Client: My target is a YecA family protein from Jeongeupia. Where does my 69-residue minibinder sit on it?

Target: MKFKPEPPLSDAELDELAAFLESDATGDECMDLSMLHGFLTAIRVGPAEPEPAAWLAQVWGEAGQTPRFASPAAQQRIEDLILRFYNQLGDELVGEPAAFTPLVYVDEEAGTDIAQQWCYGFMLGTAMAPKAWQPAMDDDEIAQLLAPIFDCADDEAREAMEADGDNLAEFEHELAAALPDIVPVLRAFWLARAEAAAPRVSRRRH

Starting binder: MRRRRRLKKIKRSSNSEKLIKFLRKLVETLKEKYGPEVLKIFLKRLMRYFSDSPEVVEVLFDLYEESFF

Modelled complex:
Amino acid sequence: MKFKPEPPLSDAELDELAAFLESDATGDECMDLSMLHGFLTAIRVGPAEPEPAAWLAQVWGEAGQTPRFASPAAQQRIEDLILRFYNQLGDELVGEPAAFTPLVYVDEEAGTDIAQQWCYGFMLGTAMAPKAWQPAMDDDEIAQLLAPIFDCADDEAREAMEADGDNLAEFEHELAAALPDIVPVLRAFWLARAEAAAPRVSRRRH
Amino acid sequence: MRRRRRLKKIKRSSNSEKLIKFLRKLVETLKEKYGPEVLKIFLKRLMRYFSDSPEVVEVLFDLYEESFF
């Protein structure tokens, strides 16, 4: 059996994609690169695999906000970078050992990691298949693993933390450091459920 | 106007203490909810995912042995 994985995006290719996502060609609701990474991570880690056409549309924001591409070739280039990024994430999540490294921002002045955009993207990814994700919300420990991600994404939860005197920047920094552990555990949870259910699909209990 | 942030890839910490504590708690919950087949698949998958972290693998293997032998 022959395996030919696509190469990971280079740093230059990541910079190219990041620059496009934040350019004047995109609308106000277009994801930035960190948000895109969180979004695609939720899709690749979770129990559903929505079609590329469906989740690509979400990257640009609300429907009808397709970027002003300079040409069909420019569009194909950007879509190819996003699809390779998606494939790279899939390869990192199935790797043994896991090679998953979340892509977050660092506040250059404070030197602390910023997880907000990544977590918001992750939340949007889970929201593409809310019924499929429900079992993770129903498991007390898995839900506790997810809670800081959703709190980090939620403006009201963030405001409540600040109102309570919690250090939001420290919370985000610690959460970013935990993501490399959280994501493989989530993936293992979903895979274990799927594999255990497969031998029992033919069973009928009515 | 440019953002004053840069992108960073976060590497897994060499300190697995919090992960190990969490995994012990999670395994107890999974035993109660999903039964032994789900637990077996979960533990074996995690041992492969964390195969570059010997202390994590050792704990997972101990949890596997305690659950099935």

Consultant: The site has two parts. A binder strand pairs with the target strand around V104 and V106, while two binder helices cover a helical surface that includes target E141, V185, A188 and A192. Every structure and binding effect here is computed rather than measured. Each round mutates the best design so far, which we call the template.

Client: In round one, how does I41Y bind compared with the starting design?

Consultant: It is predicted to bind far more weakly. Binder I41, in the second helix, rests against target A192 and E195. The tyrosine variant has no reliable placement, so there are no new contacts to explain the loss. I41 stays.

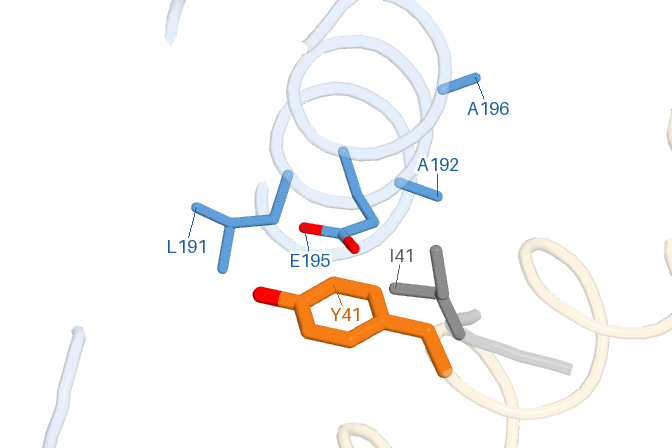
I41Y near target A192 and E195, with the old side chain gray, the new one orange and target residues blue. These views use one predicted model apiece and draw its polar contacts as dashes; a bond that most other predictions lack is treated as absent in the text.

Client: Does V38T raise, lower or preserve binding?

Consultant: It raises predicted binding, and T38 enters the template. Both side chains touch target A192 and A196 from the second helix. Threonine is similar in size but more polar, which may suit this spot, though the contacts themselves show no reason for the gain.

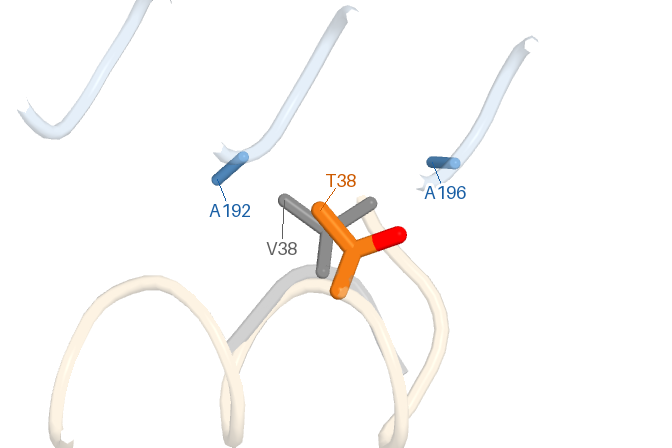
V38T beside target A192 and A196.

Client: Is R5K likely to strengthen binding?

Consultant: No, it is predicted to be about neutral, so R5 remains. This strand arginine lies against target Y105 and forms salt bridges with target E22 and D32. Lysine gives up the bridges but touches target Y105 and I114, perhaps an even trade.

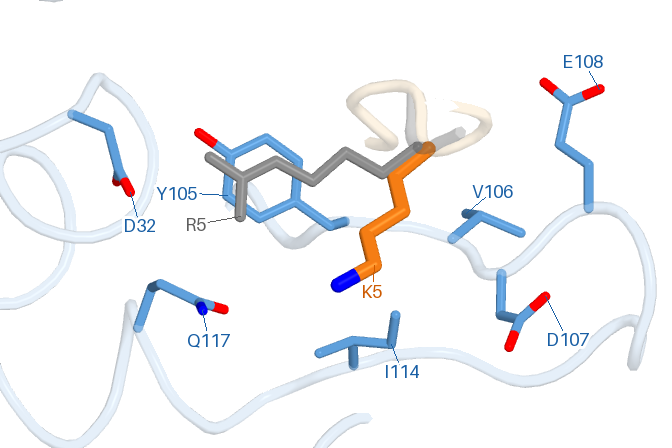
R5K with target D32, Y105 and I114.

Client: Which way does affinity move with L26F+F50N?

Consultant: Sharply downward in the prediction, so neither is kept. L26, in the first helix, meets target E141 and I142, and F50, in the second, covers target D181, P184 and V185. The variant cannot be placed with confidence. Crowding at 26 or lost hydrophobic surface at 50 could be responsible.

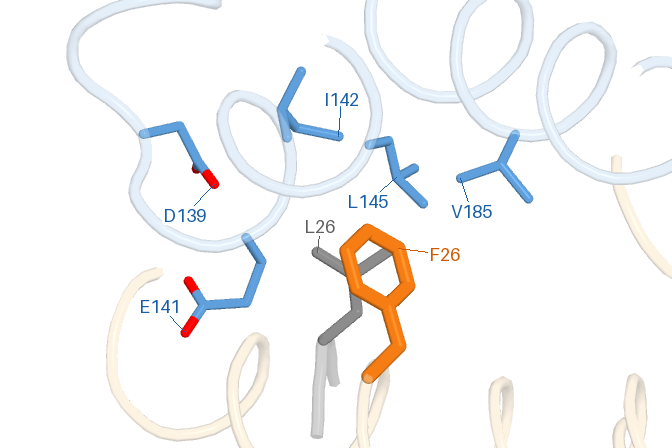
L26F near target E141, I142 and V185.

Client: How does L7E compare with the template?

Consultant: Its modelled binding is far weaker, and we keep leucine. From the binder strand, L7 nestles among target L33, L103 and Y105. Glutamate yields no dependable arrangement, plausibly because burying a charge in that hydrophobic patch is costly.

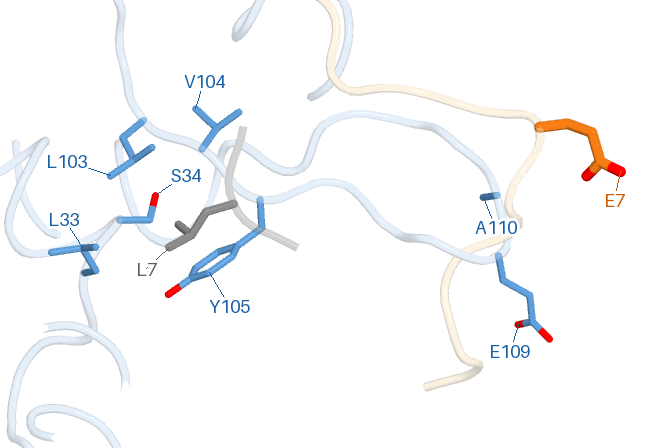
L7E laid onto the earlier design's pose, near target L33, L103 and Y105.

Client: What does R6E do to binding?

Consultant: It lowers predicted binding greatly and is dropped. Strand residue R6 lies along target V106 and E108. Glutamate keeps the backbone hydrogen bond to V106 but brings a negative charge close to E108, and binder R4 loses its backbone bond to that same residue. Repulsion probably loosens this end of the pairing.

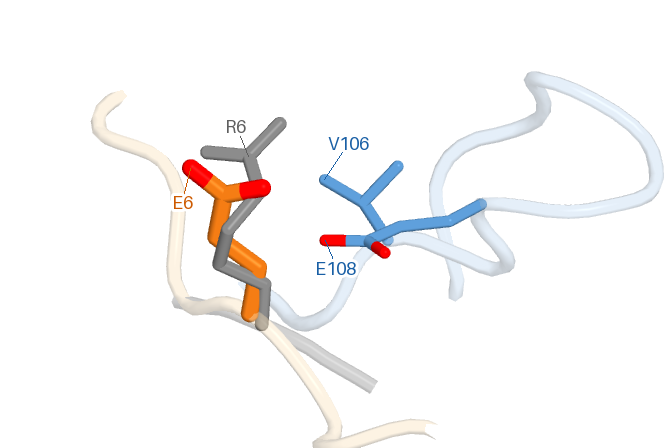
R6E beside target V106 and E108.

Client: Is R6Y+L19F likely to help?

Consultant: No, it is expected to weaken binding, so the template stands. Y6 retains arginine's contacts with target V106 and E108. In the first helix, F19 keeps target D181 and adds V185, while binder F42 loses target A192. The missing positive charge or the added bulk may matter, but the pair doesn't separate them.

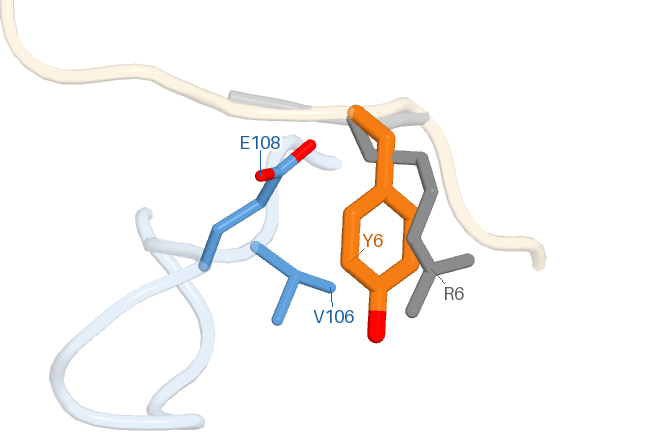
R6Y beside target V106 and E108.

Client: Where does affinity go with L46H?

Consultant: Steeply down, as computed, so L46 stays. This second-helix leucine sits on target V185 and A188, and the histidine variant finds no convincing position. A polar ring seems a poor match for those nonpolar side chains.

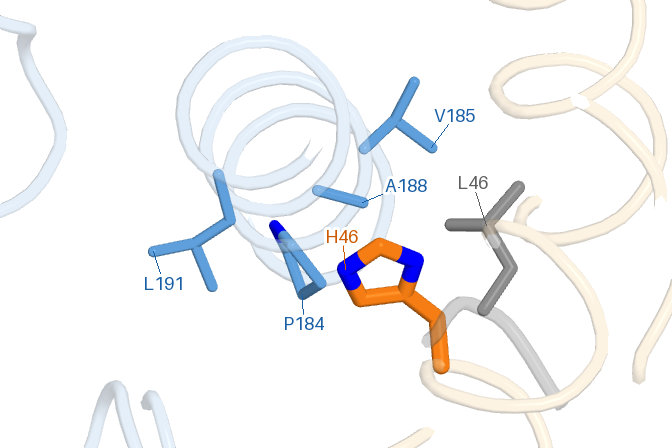
L46H laid onto the earlier design's pose, near target V185 and A188.

Client: How does the T29A variant bind?

Consultant: More tightly than the template, by prediction, so A29 joins T38. Either residue touches target E141 from the first helix. Elsewhere, binder K33 gains a salt bridge to target D139, and binder F42 loses target A192. The smaller side chain may let the helix settle differently.

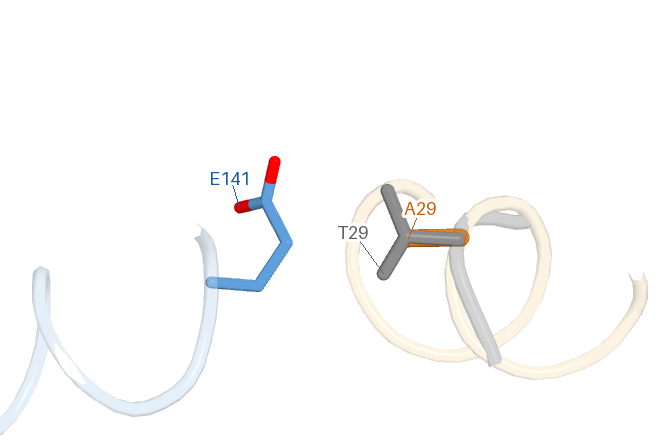
T29A beside target E141.

Client: Does I10M raise, lower or preserve binding?

Consultant: It lowers modelled binding substantially, and I10 is retained. Just past the strand, isoleucine makes a backbone hydrogen bond to target P102 and fits against P102, V104 and P180. Methionine keeps all that and also reaches target D113, A176 and A177. The contacts don't explain the drop, though a compact, branched side chain may fit better than a long, flexible one.

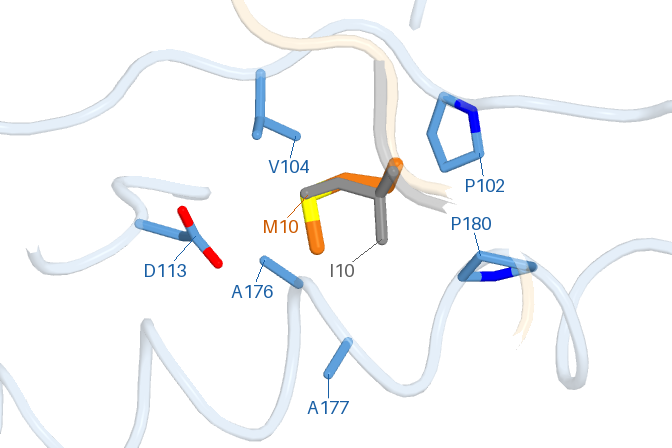
I10M among target P102, V104, D113, A176, A177 and P180.

Client: Should I expect stronger binding from R12M?

Consultant: No, the prediction is weaker binding, so we pass on it. Loop residue R12 leans on target P180 and D181, which methionine only grazes. Binder F42 gains target V185, but binder T38 loses target A196. A positive charge near the aspartate may be useful.

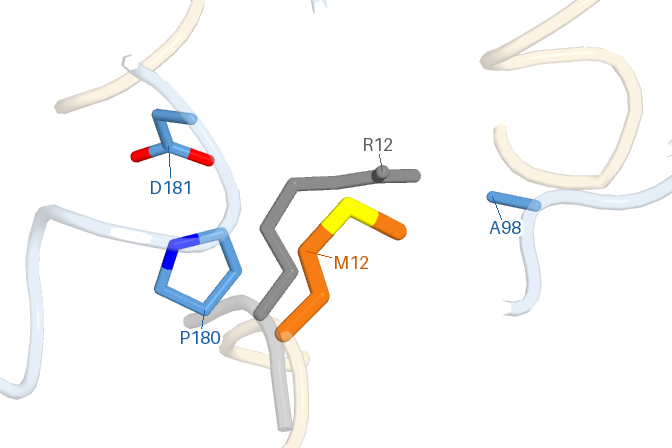
R12M near target P180 and D181.

Client: In which direction does Y34L shift affinity?

Consultant: Downward, as modelled, so Y34 stays. From the loop between the helices, tyrosine touches and hydrogen-bonds to target R193. Leucine holds no lasting contact, presumably lacking the reach and the hydroxyl. Binder K33 also loses its bridge to target D139, and binder F50 comes off target P184.

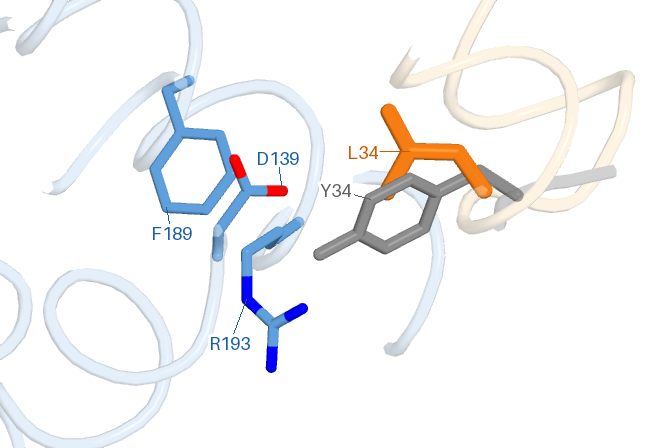
Y34L with target D139, F189 and R193.

Client: How does L30Q bind relative to the template?

Consultant: About equally in the prediction, and it isn't carried forward. Both residues merely brush target D139 from the first helix, which may be why a polar replacement is tolerated. Binder K33 gains a bridge to target E141 and binder F42 regains target A192, without clear benefit.

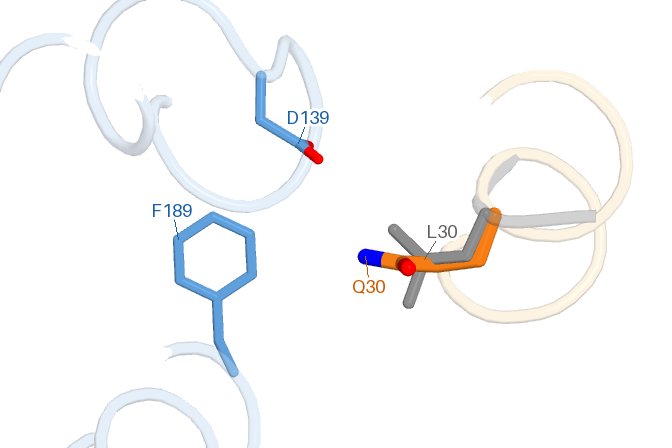
L30Q near target D139 and F189.

Client: What is the effect of F42L on binding?

Consultant: It lowers computed binding, so F42 remains. This second-helix ring lies against target A188 and F189. Leucine keeps A188 but exchanges F189 for A192, suggesting that contact between the two aromatic residues is worth more.

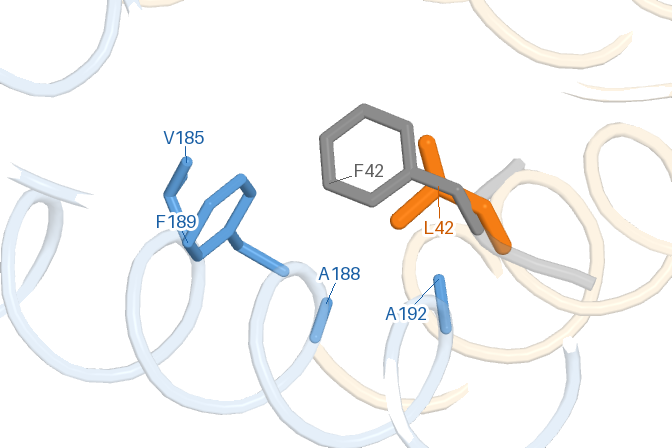
F42L among target A188, F189 and A192.

Client: Is K8A+L23F likely to strengthen binding?

Consultant: No, it is predicted to weaken it severely, and both are discarded. Strand residue K8 has a backbone bond to target V104, touches V106 and forms a salt bridge with D113. Binder L23, in the first helix, hardly reaches target V185. With two mutations and no trustworthy placement, I can't assign the loss to either.

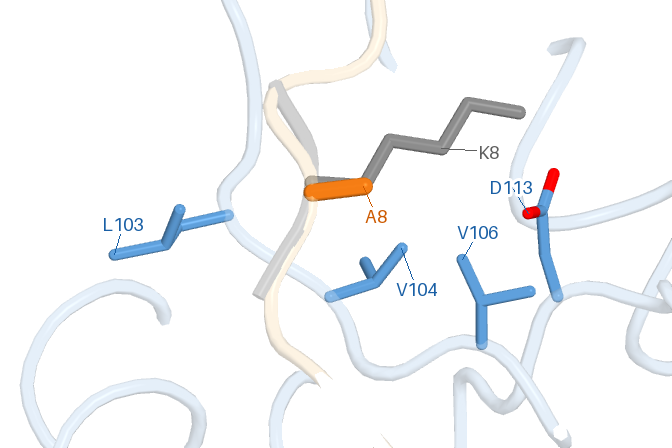
K8A near target V104, V106 and D113.

Client: Which way does affinity move with K8V+R45H?

Consultant: Upward, by prediction, and both enter the template. V8 loses the bridge to target D113 but keeps the backbone bond and presses against target V104 and V106. Valine generally suits strands. In the second helix, H45 keeps arginine's contacts with target A188 and L191, replacing the E195 salt bridge with a hydrogen bond.

Elsewhere, binder R6 gains a bridge to target E108, binder L7 reaches target S34, and binder F22 reaches target V185, while binder T38, R48 and Y49 give up some contact. The credit belongs to the pair.

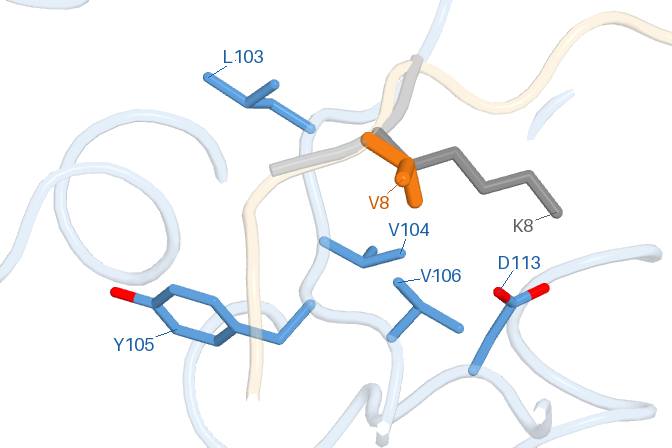
K8V near target V104, V106 and D113.

Client: How does I41Y bind compared with this template?

Consultant: Predicted binding is about the same, so I41 stays. Both residues contact target A192, E195 and A196, though binder Y49 loses target F100 and binder F50 loses target P184. The same mutation is very damaging in round one, so its effect apparently depends on the rest of the binder.

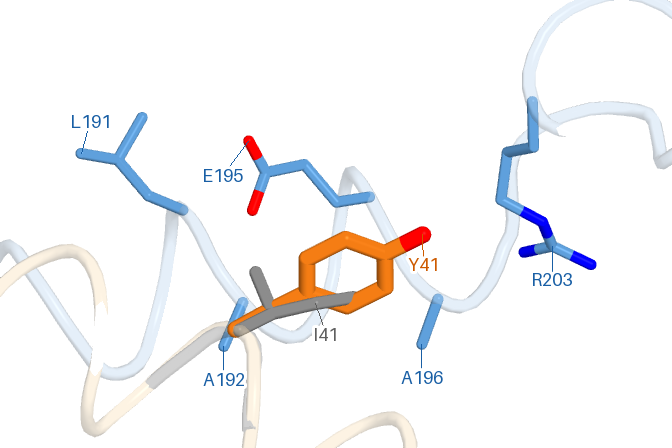
I41Y beside target A192, E195 and A196.

Client: Which design comes out best overall?

Consultant: The one carrying K8V+T29A+V38T+R45H. It is predicted to bind far better than the start, with a confidently modelled interface.

Its sequence: MRRRRRLVKIKRSSNSEKLIKFLRKLVEALKEKYGPETLKIFLKHLMRYFSDSPEVVEVLFDLYEESFF

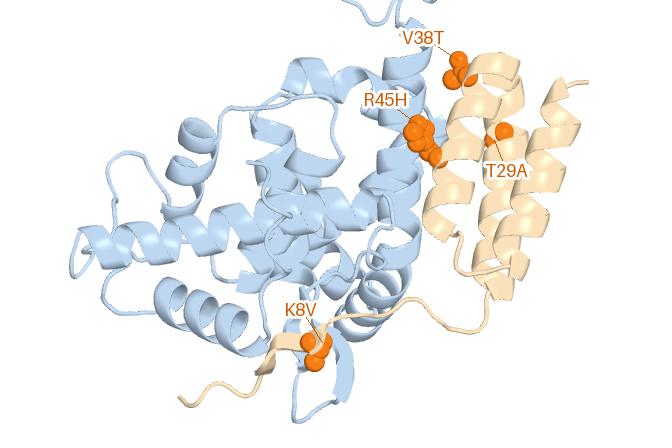
The final complex, with the target pale blue, the binder pale orange and side chains that differ from the start as orange spheres.

Client: So what does this target want from a binder?

Consultant: Along the strand, the predictions favor backbone pairing from binder positions 4, 6, 8 and 10 to target E108, V106, V104 and P102. They favor hydrophobic leucine at 7, compact isoleucine at 10, and arginine at 6 and 12 near the target's acidic residues. Position 5 accepts arginine or lysine.

On the helical side, they favor aromatic F42 and nonpolar L46 over the target patch of V185, A188 and F189, with binder Y49 and F50 against target P184 and a hydrogen-bonding tyrosine at 34. Small residues do well at 29 and 38, namely alanine and threonine, and V8 with H45 is favored as a pair.

They disfavor glutamate at 6 or 7, histidine at 46, methionine at 10 or 12, and leucine in place of the rings at 34 or 42. Phenylalanine at 19, 23 or 26 appears only in losing pairs, so it is suspect but untested alone. As I10M shows, touching more of the target need not improve predicted binding.